Client: The target is nicotine blue oxidoreductase (nboR) from Paenarthrobacter nicotinovorans: MGDTDLPCVTGVLLAAGAGKRLGRGPKALLPYRGRTLVEDAAETMLVGGCHEVVIVLGANAQAVCARANLEPYRIVVNHDWSSGMGSSYLAGDAAAHTKNHILVALVDQPGLSVTTVGRLLVSHRPGRISSAAYSSLDSPRVLRRGHPMVIDAGLRPAVASTVSGDAGARVFLRQKPWLVDLIDCSDESTGEDVDTVEQMYRLL

The starting nanobody is: EVQLLESGGGEVQPGGSLRLSCAASGFTFSSYAISWYRQAPGKQREWVSYITSGGSTWYAESVKGRFTISRDNAKNTLYLQMSSLRAEDTAVYYCARENDYKGWMTDYTDIWGQGTLVTVKP

The predicted pose of the binder on its target:
Amino acid sequence: MGDTDLPCVTGVLLAAGAGKRLGRGPKALLPYRGRTLVEDAAETMLVGGCHEVVIVLGANAQAVCARANLEPYRIVVNHDWSSGMGSSYLAGDAAAHTKNHILVALVDQPGLSVTTVGRLLVSHRPGRISSAAYSSLDSPRVLRRGHPMVIDAGLRPAVASTVSGDAGARVFLRQKPWLVDLIDCSDESTGEDVDTVEQMYRLL
Amino acid sequence: EVQLLESGGGEVQPGGSLRLSCAASGFTFSSYAISWYRQAPGKQREWVSYITSGGSTWYAESVKGRFTISRDNAKNTLYLQMSSLRAEDTAVYYCARENDYKGWMTDYTDIWGQGTLVTVKP
């Protein structure tokens, strides 16, 4: 029942954005740790304990597939990517086996580690959401939820139903905060993403 | 400059009603989702209600059925109609603009008002 009994988890990597604010093409293809962001994140999720990884692409899906080595992973192309990240989440959720938990990660959040993935999977409790959490610069003793998040298989339909309108899944988390376990991952990264040229230092 | 300014707070008896307003300026109000938050003395700020740019509304369980969020895009104003007020509703109420970038799972509030105090007498 130790570490070898980890739950069956589908990694869901949201990588559909165009990267418009950054101006450097799709974020999925940015160089990171000797490969692309998408390759690094997907391998980290798999090595960290996900049983499979689903990568949700959208903007420039052809270019990403042509220039990144994604053979070990399942690819879903979300043609509705421009409506927002919620549609990409729903596409990834739909592709995951219904009995699995999902571990949701964002391609534009560098610093994902095997340790963070493993910590979330080991800490996960049935019927809950396990969220990586990070210290705020303004309040370093206060944890704020971020990514990745493990969503229990039993909660997946309820979370998905809150995404079906023009509100994101944040409504579920705001309405039911008692279902969320915060798992401190501040020792592994800041939890911040890369959206602008000023934030590119986060990839070094 | 981008500003949010709350008003309408005050003292009220249990069971009473108040209507809060939030005047927005310096940005295209109709394009943003806006939330109400509140912070009671000694507690962390908590989410109360949310209205999308398209007008869909959502509420925290503790206020559902008692509070109604609305917006008037012609007046750049957000409202919170509060009814059946209870002592635990005593707090400073804030409006906050939601950042649109990742609108699915994280809190992306980027601009906050100064707050308006609501006191419900015990």

Consultant: All structures and binding effects discussed here are computed, not measured.

Client: Numbering sequentially along each chain, the first step puts tyrosine in place of the binder's Glu98 and glutamate in place of Met105. Is the predicted binder stronger or weaker than the start?

Consultant: Weaker, so the start stays. Glu98 forms salt bridges with target Arg170 and Arg174, while Met105 nestles against target His147, Met149, Ile151 and Ala169. The variant has no reliable pose. Losing charge pairing or burying a carboxylate could each be responsible.

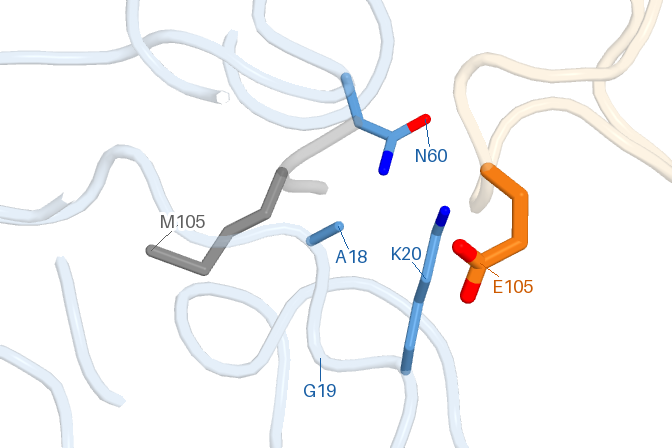
Glutamate in place of Met105 near target Ala18, Gly19 and Lys20, with the old binder overlaid on the new pose (old side chain gray, new orange, target blue). The close-ups each come from a single predicted structure, whose polar contacts are dashed; the text counts only contacts that most of the models share.

Client: Tighter or looser predicted binding with leucine in place of Trp58 and glutamine in place of Thr106?

Consultant: Looser, and neither is kept. Trp58 covers target Ala167 and Val171, whereas Thr106 only grazes the target. Losing the ring's broad surface is a plausible cost, but the mutations come together and the new pose is uncertain.

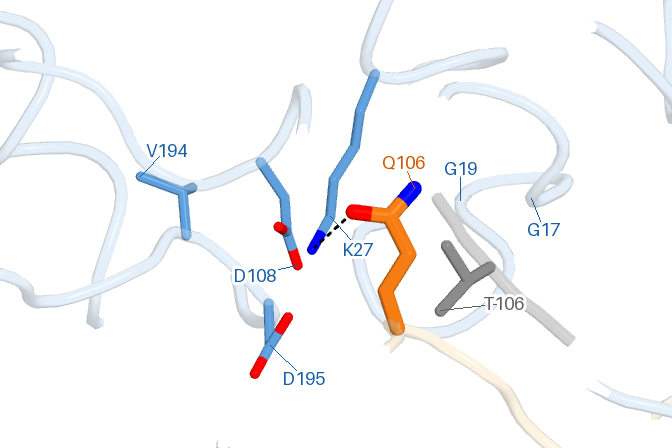
Glutamine in place of Thr106, overlaid near target Lys27, Asp108 and Asp195.

Client: Does histidine in place of Trp58 strengthen predicted binding?

Consultant: No, it weakens, and the start remains the best design so far. No dependable pose emerges, but a smaller, more polar ring probably covers target Ala167 and Val171 less well.

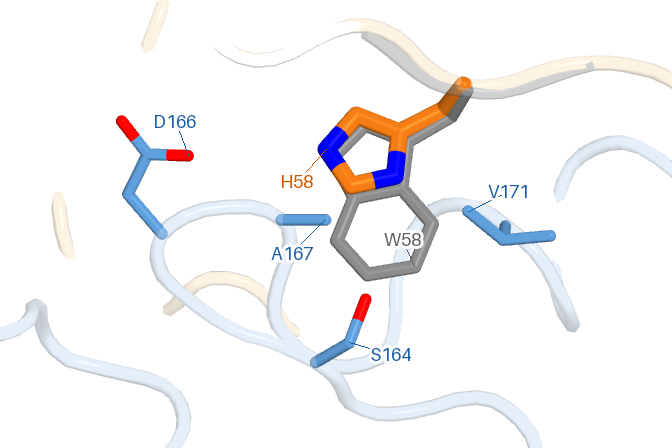
Histidine in place of Trp58, overlaid near target Asp166, Ala167 and Val171.

Client: With serine in place of Thr52 and tyrosine in place of Trp58, should we expect a stronger binder or a weaker one?

Consultant: A stronger one, and both carry forward. Ser52 keeps the hydrogen bond to target Asp166 but stops touching Ala167, while Tyr58 preserves the packing against target Ala167 and Val171. Binder Tyr50 loses its hydrogen bond to target Arg170, so the contacts don't readily explain the gain.

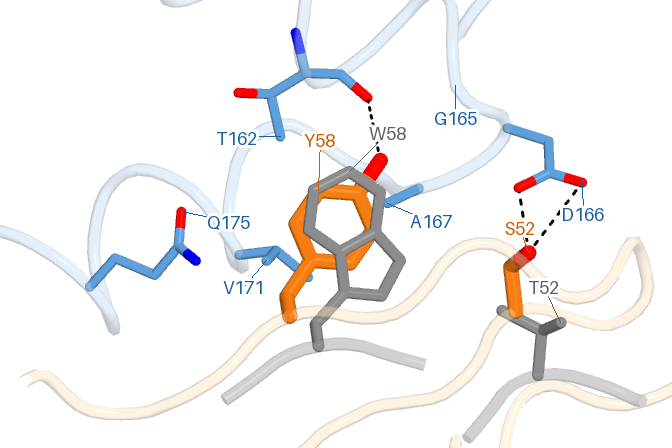
Serine in place of Thr52 and tyrosine in place of Trp58, with target Asp166, Ala167 and Val171.

Client: Is modelled binding tighter or looser with tyrosine in place of Gly103?

Consultant: Much looser, so glycine stays. Its backbone hydrogen-bonds to target Arg170, and a bulky ring may crowd that close approach, though the variant cannot be placed with confidence.

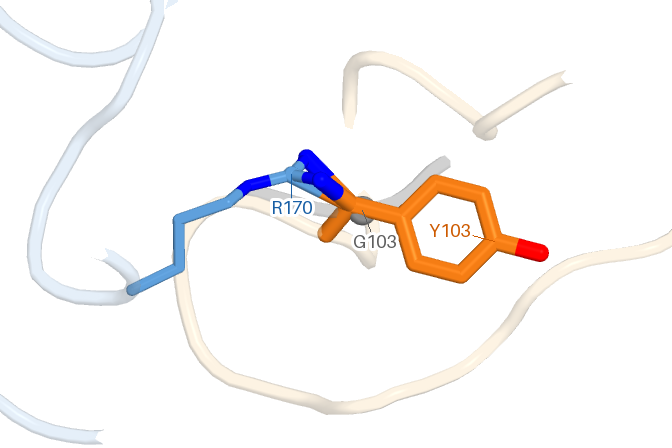
Tyrosine in place of Gly103, with target Arg170.

Client: Is tyrosine in place of Ser52 expected to strengthen binding?

Consultant: No, to weaken it greatly, and it is dropped. Serine's small hydroxyl bonds to target Asp166. Tyrosine holds its hydroxyl much farther out and probably fits poorly, although its pose is unresolved.

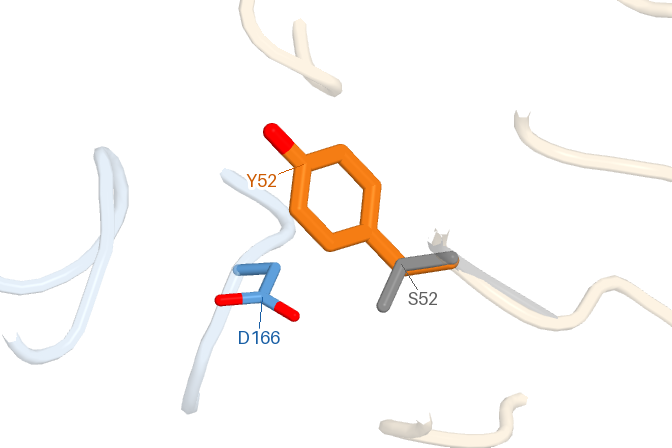
Tyrosine in place of Ser52, overlaid near target Asp166.

Client: Take methionine in place of Asn99, alanine in place of Gly103 and isoleucine in place of Trp104. Is the predicted binder stronger or weaker than the best design so far?

Consultant: Neither; it is about equivalent, and none is kept. Position 99 stays peripheral. Ala103 retains the backbone bond to target Arg170. Ile104 keeps the backbone bonds to target Ala169 and Arg170 and still meets Leu14, Met85 and Tyr89, suggesting that another hydrophobic side chain can serve here. Hydrogen bonds also rearrange around target Asp166, so gains may mask losses.

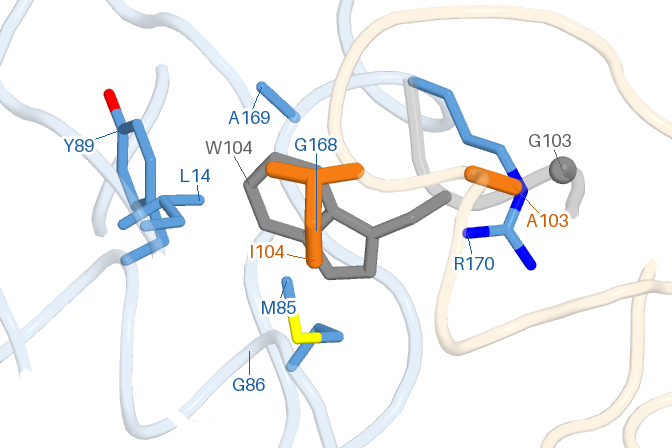
Isoleucine in place of Trp104 and alanine in place of Gly103, with target Met85, Tyr89 and Arg170.

Client: Tighter or looser computed binding with arginine in place of Tyr58?

Consultant: Far looser, so tyrosine remains. Its ring lies against target Ala167 and Val171, a nonpolar patch that presumably suits a flexible, charged side chain poorly. The arginine variant has no trustworthy pose.

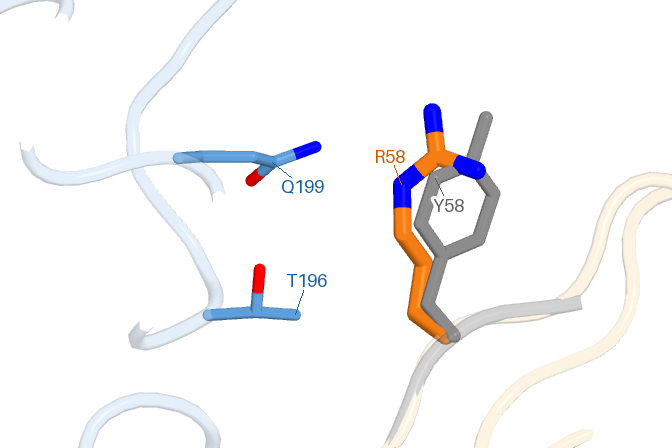
Arginine in place of Tyr58, overlaid near target Thr196 and Gln199.

Client: Do aspartate in place of Asn99, glutamate in place of Asp100 and phenylalanine in place of Thr109 strengthen predicted binding?

Consultant: Yes, and all three join the best design so far. Previously marginal, position 99 gains a salt bridge to target Arg21, though it sits near the like-charged Asp195. Position 100 gives up its salt bridge to target Arg170, and 109 still only brushes target Arg174. Elsewhere, binder Tyr50 regains its bond to Arg170, and binder Lys102 meets Asp195. No single mutation can take the credit.

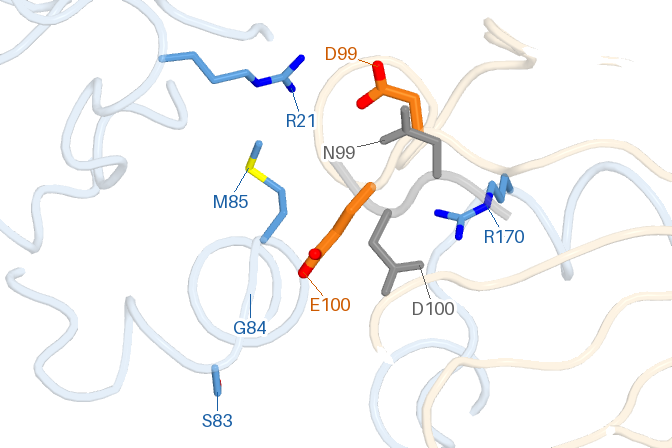
Aspartate in place of Asn99 and glutamate in place of Asp100, with target Arg21, Met85 and Arg170.

Client: Should we expect tighter or looser binding with tyrosine in place of Thr106?

Consultant: Neither, really, so threonine stays. It rests against target Arg145 and Gly146. Tyrosine reaches further, bonding to the backbone of target Val104 and touching Leu106 and Gly146 through Met149. However, binder Asp99 loses its salt bridge, and binder Trp47 and Met105 lose some packing, which may cancel the benefit.

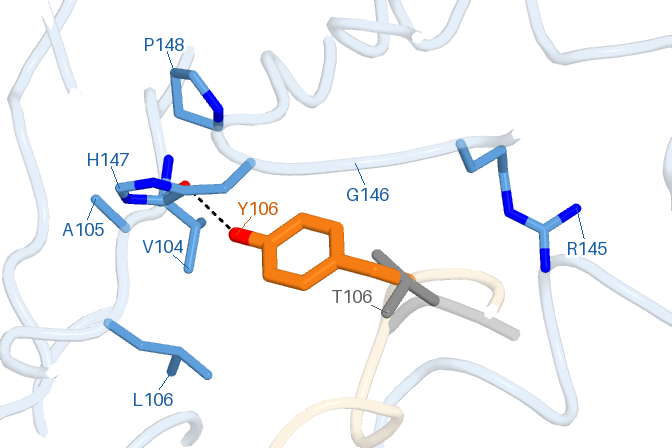
Tyrosine in place of Thr106, with target Val104, Leu106, His147 and Pro148.

Client: Does alanine in place of Met105 strengthen modelled binding?

Consultant: No, it stays about the same, and methionine is retained. Of methionine's target partners, Val104, His147, Met149, Ile151 and Ala169, alanine keeps only Met149. A new backbone hydrogen bond to target Arg145 may help compensate.

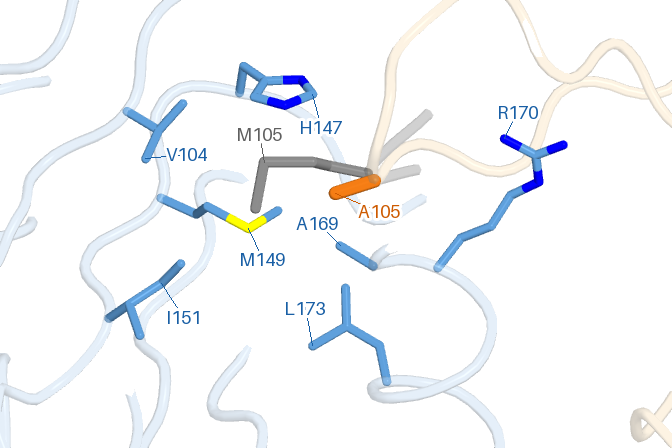
Alanine in place of Met105, with target His147, Met149 and Ile151.

Client: Which describes phenylalanine in place of Met105: a stronger predicted binder or a weaker one?

Consultant: A stronger one, and it becomes the best design so far. The ring keeps target Val104, His147 and Met149, and trades Ile151 and Ala169 for Leu106 and Pro148. A rigid, flat side chain probably fills this largely nonpolar pocket better. Binder Tyr58 and Tyr101 also gain hydrogen bonds to target Asp166 and Asp108 respectively, while binder Asp107 loses its salt bridge to target Arg174.

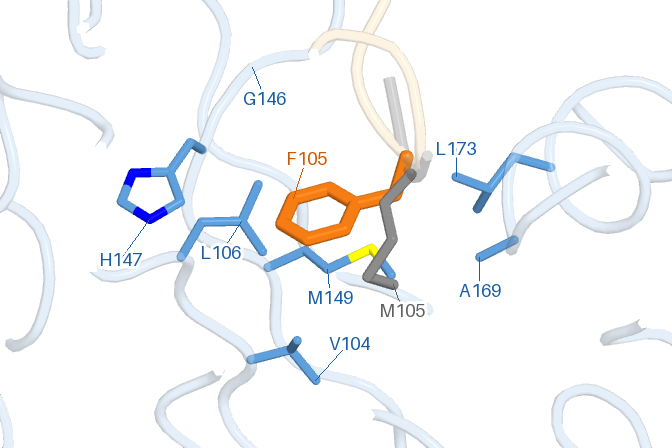
Phenylalanine in place of Met105, with target Val104, Leu106, His147 and Met149.

Client: On this background, is predicted binding tighter or looser with tyrosine in place of Ser52?

Consultant: Much looser again, so serine stays. Tyrosine bonds to the backbone of target Asp166 and Gly168 and lies against Asp166 and Ala167. But serine's bond to Asp166 goes, as do the bonds from binder Tyr58 to Asp166 and binder Ser35 to target Arg174. The ring seems to win its contacts by disturbing others.

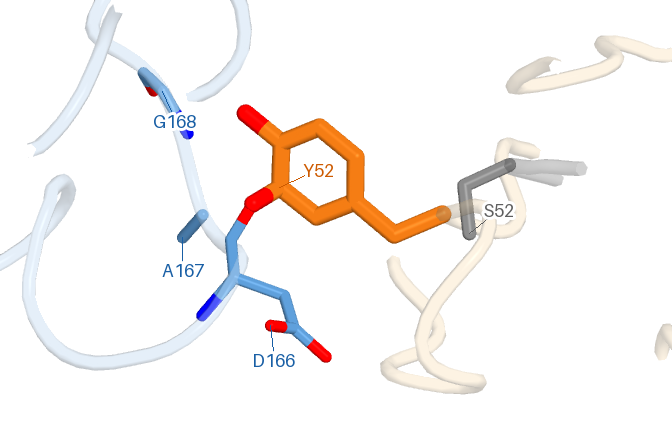
Tyrosine in place of Ser52, with target Asp166, Ala167 and Gly168.

Client: Does a step with leucine in place of Tyr58, tyrosine in place of Glu100 and leucine in place of Phe105 strengthen computed binding?

Consultant: No, it becomes far weaker, and all three are dropped. The step removes two well-packed rings and alters a residue whose backbone bonds to target Arg170. With simultaneous mutations and no reliable pose, the cause stays open.

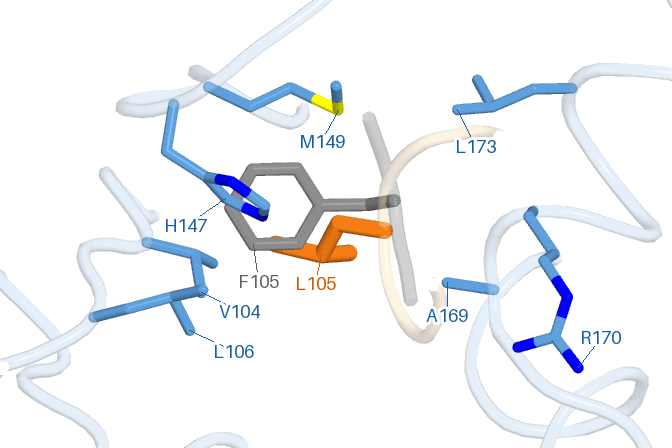
Leucine in place of Phe105, with target Val104, Leu106, His147 and Met149.

Client: Which design is best overall?

Consultant: The one carrying Ser52, Tyr58, Asp99, Glu100, Phe105 and Phe109: EVQLLESGGGEVQPGGSLRLSCAASGFTFSSYAISWYRQAPGKQREWVSYISSGGSTYYAESVKGRFTISRDNAKNTLYLQMSSLRAEDTAVYYCAREDEYKGWFTDYFDIWGQGTLVTVKP

It is predicted to bind far better than the start, with moderate confidence in the interface.

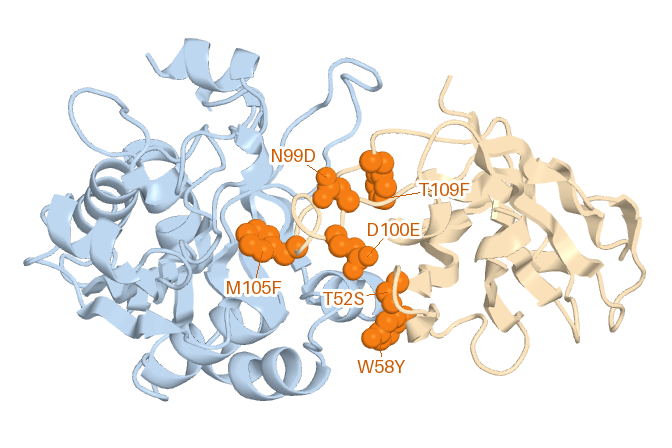
The final complex, with the target pale blue, the binder pale orange and side chains that differ from the start as orange spheres.

Client: What does this target want from a binder?

Consultant: The predictions favor hydrophobic side chains in CDR3: phenylalanine at 105, beside target His147 and Met149, and tryptophan, or perhaps isoleucine, at 104, against target Met85 and Tyr89. The loop's backbone holds target Arg170, apparently needing a small residue at 103. Complementary charges surround this core: binder Glu98 pairs with target Arg174, binder Asp107 with target Arg145, and binder Lys102 with target Asp193 and Asp195, though no step isolates these pairs.

In CDR2, they favor a small hydroxyl at 52, facing target Asp166, together with a large aromatic at 58 over target Ala167 and Val171. They disfavor tyrosine's bulk at 52 or 103, and histidine or arginine at 58. Extra contacts alone, as with tyrosine at 106, need not improve predicted binding.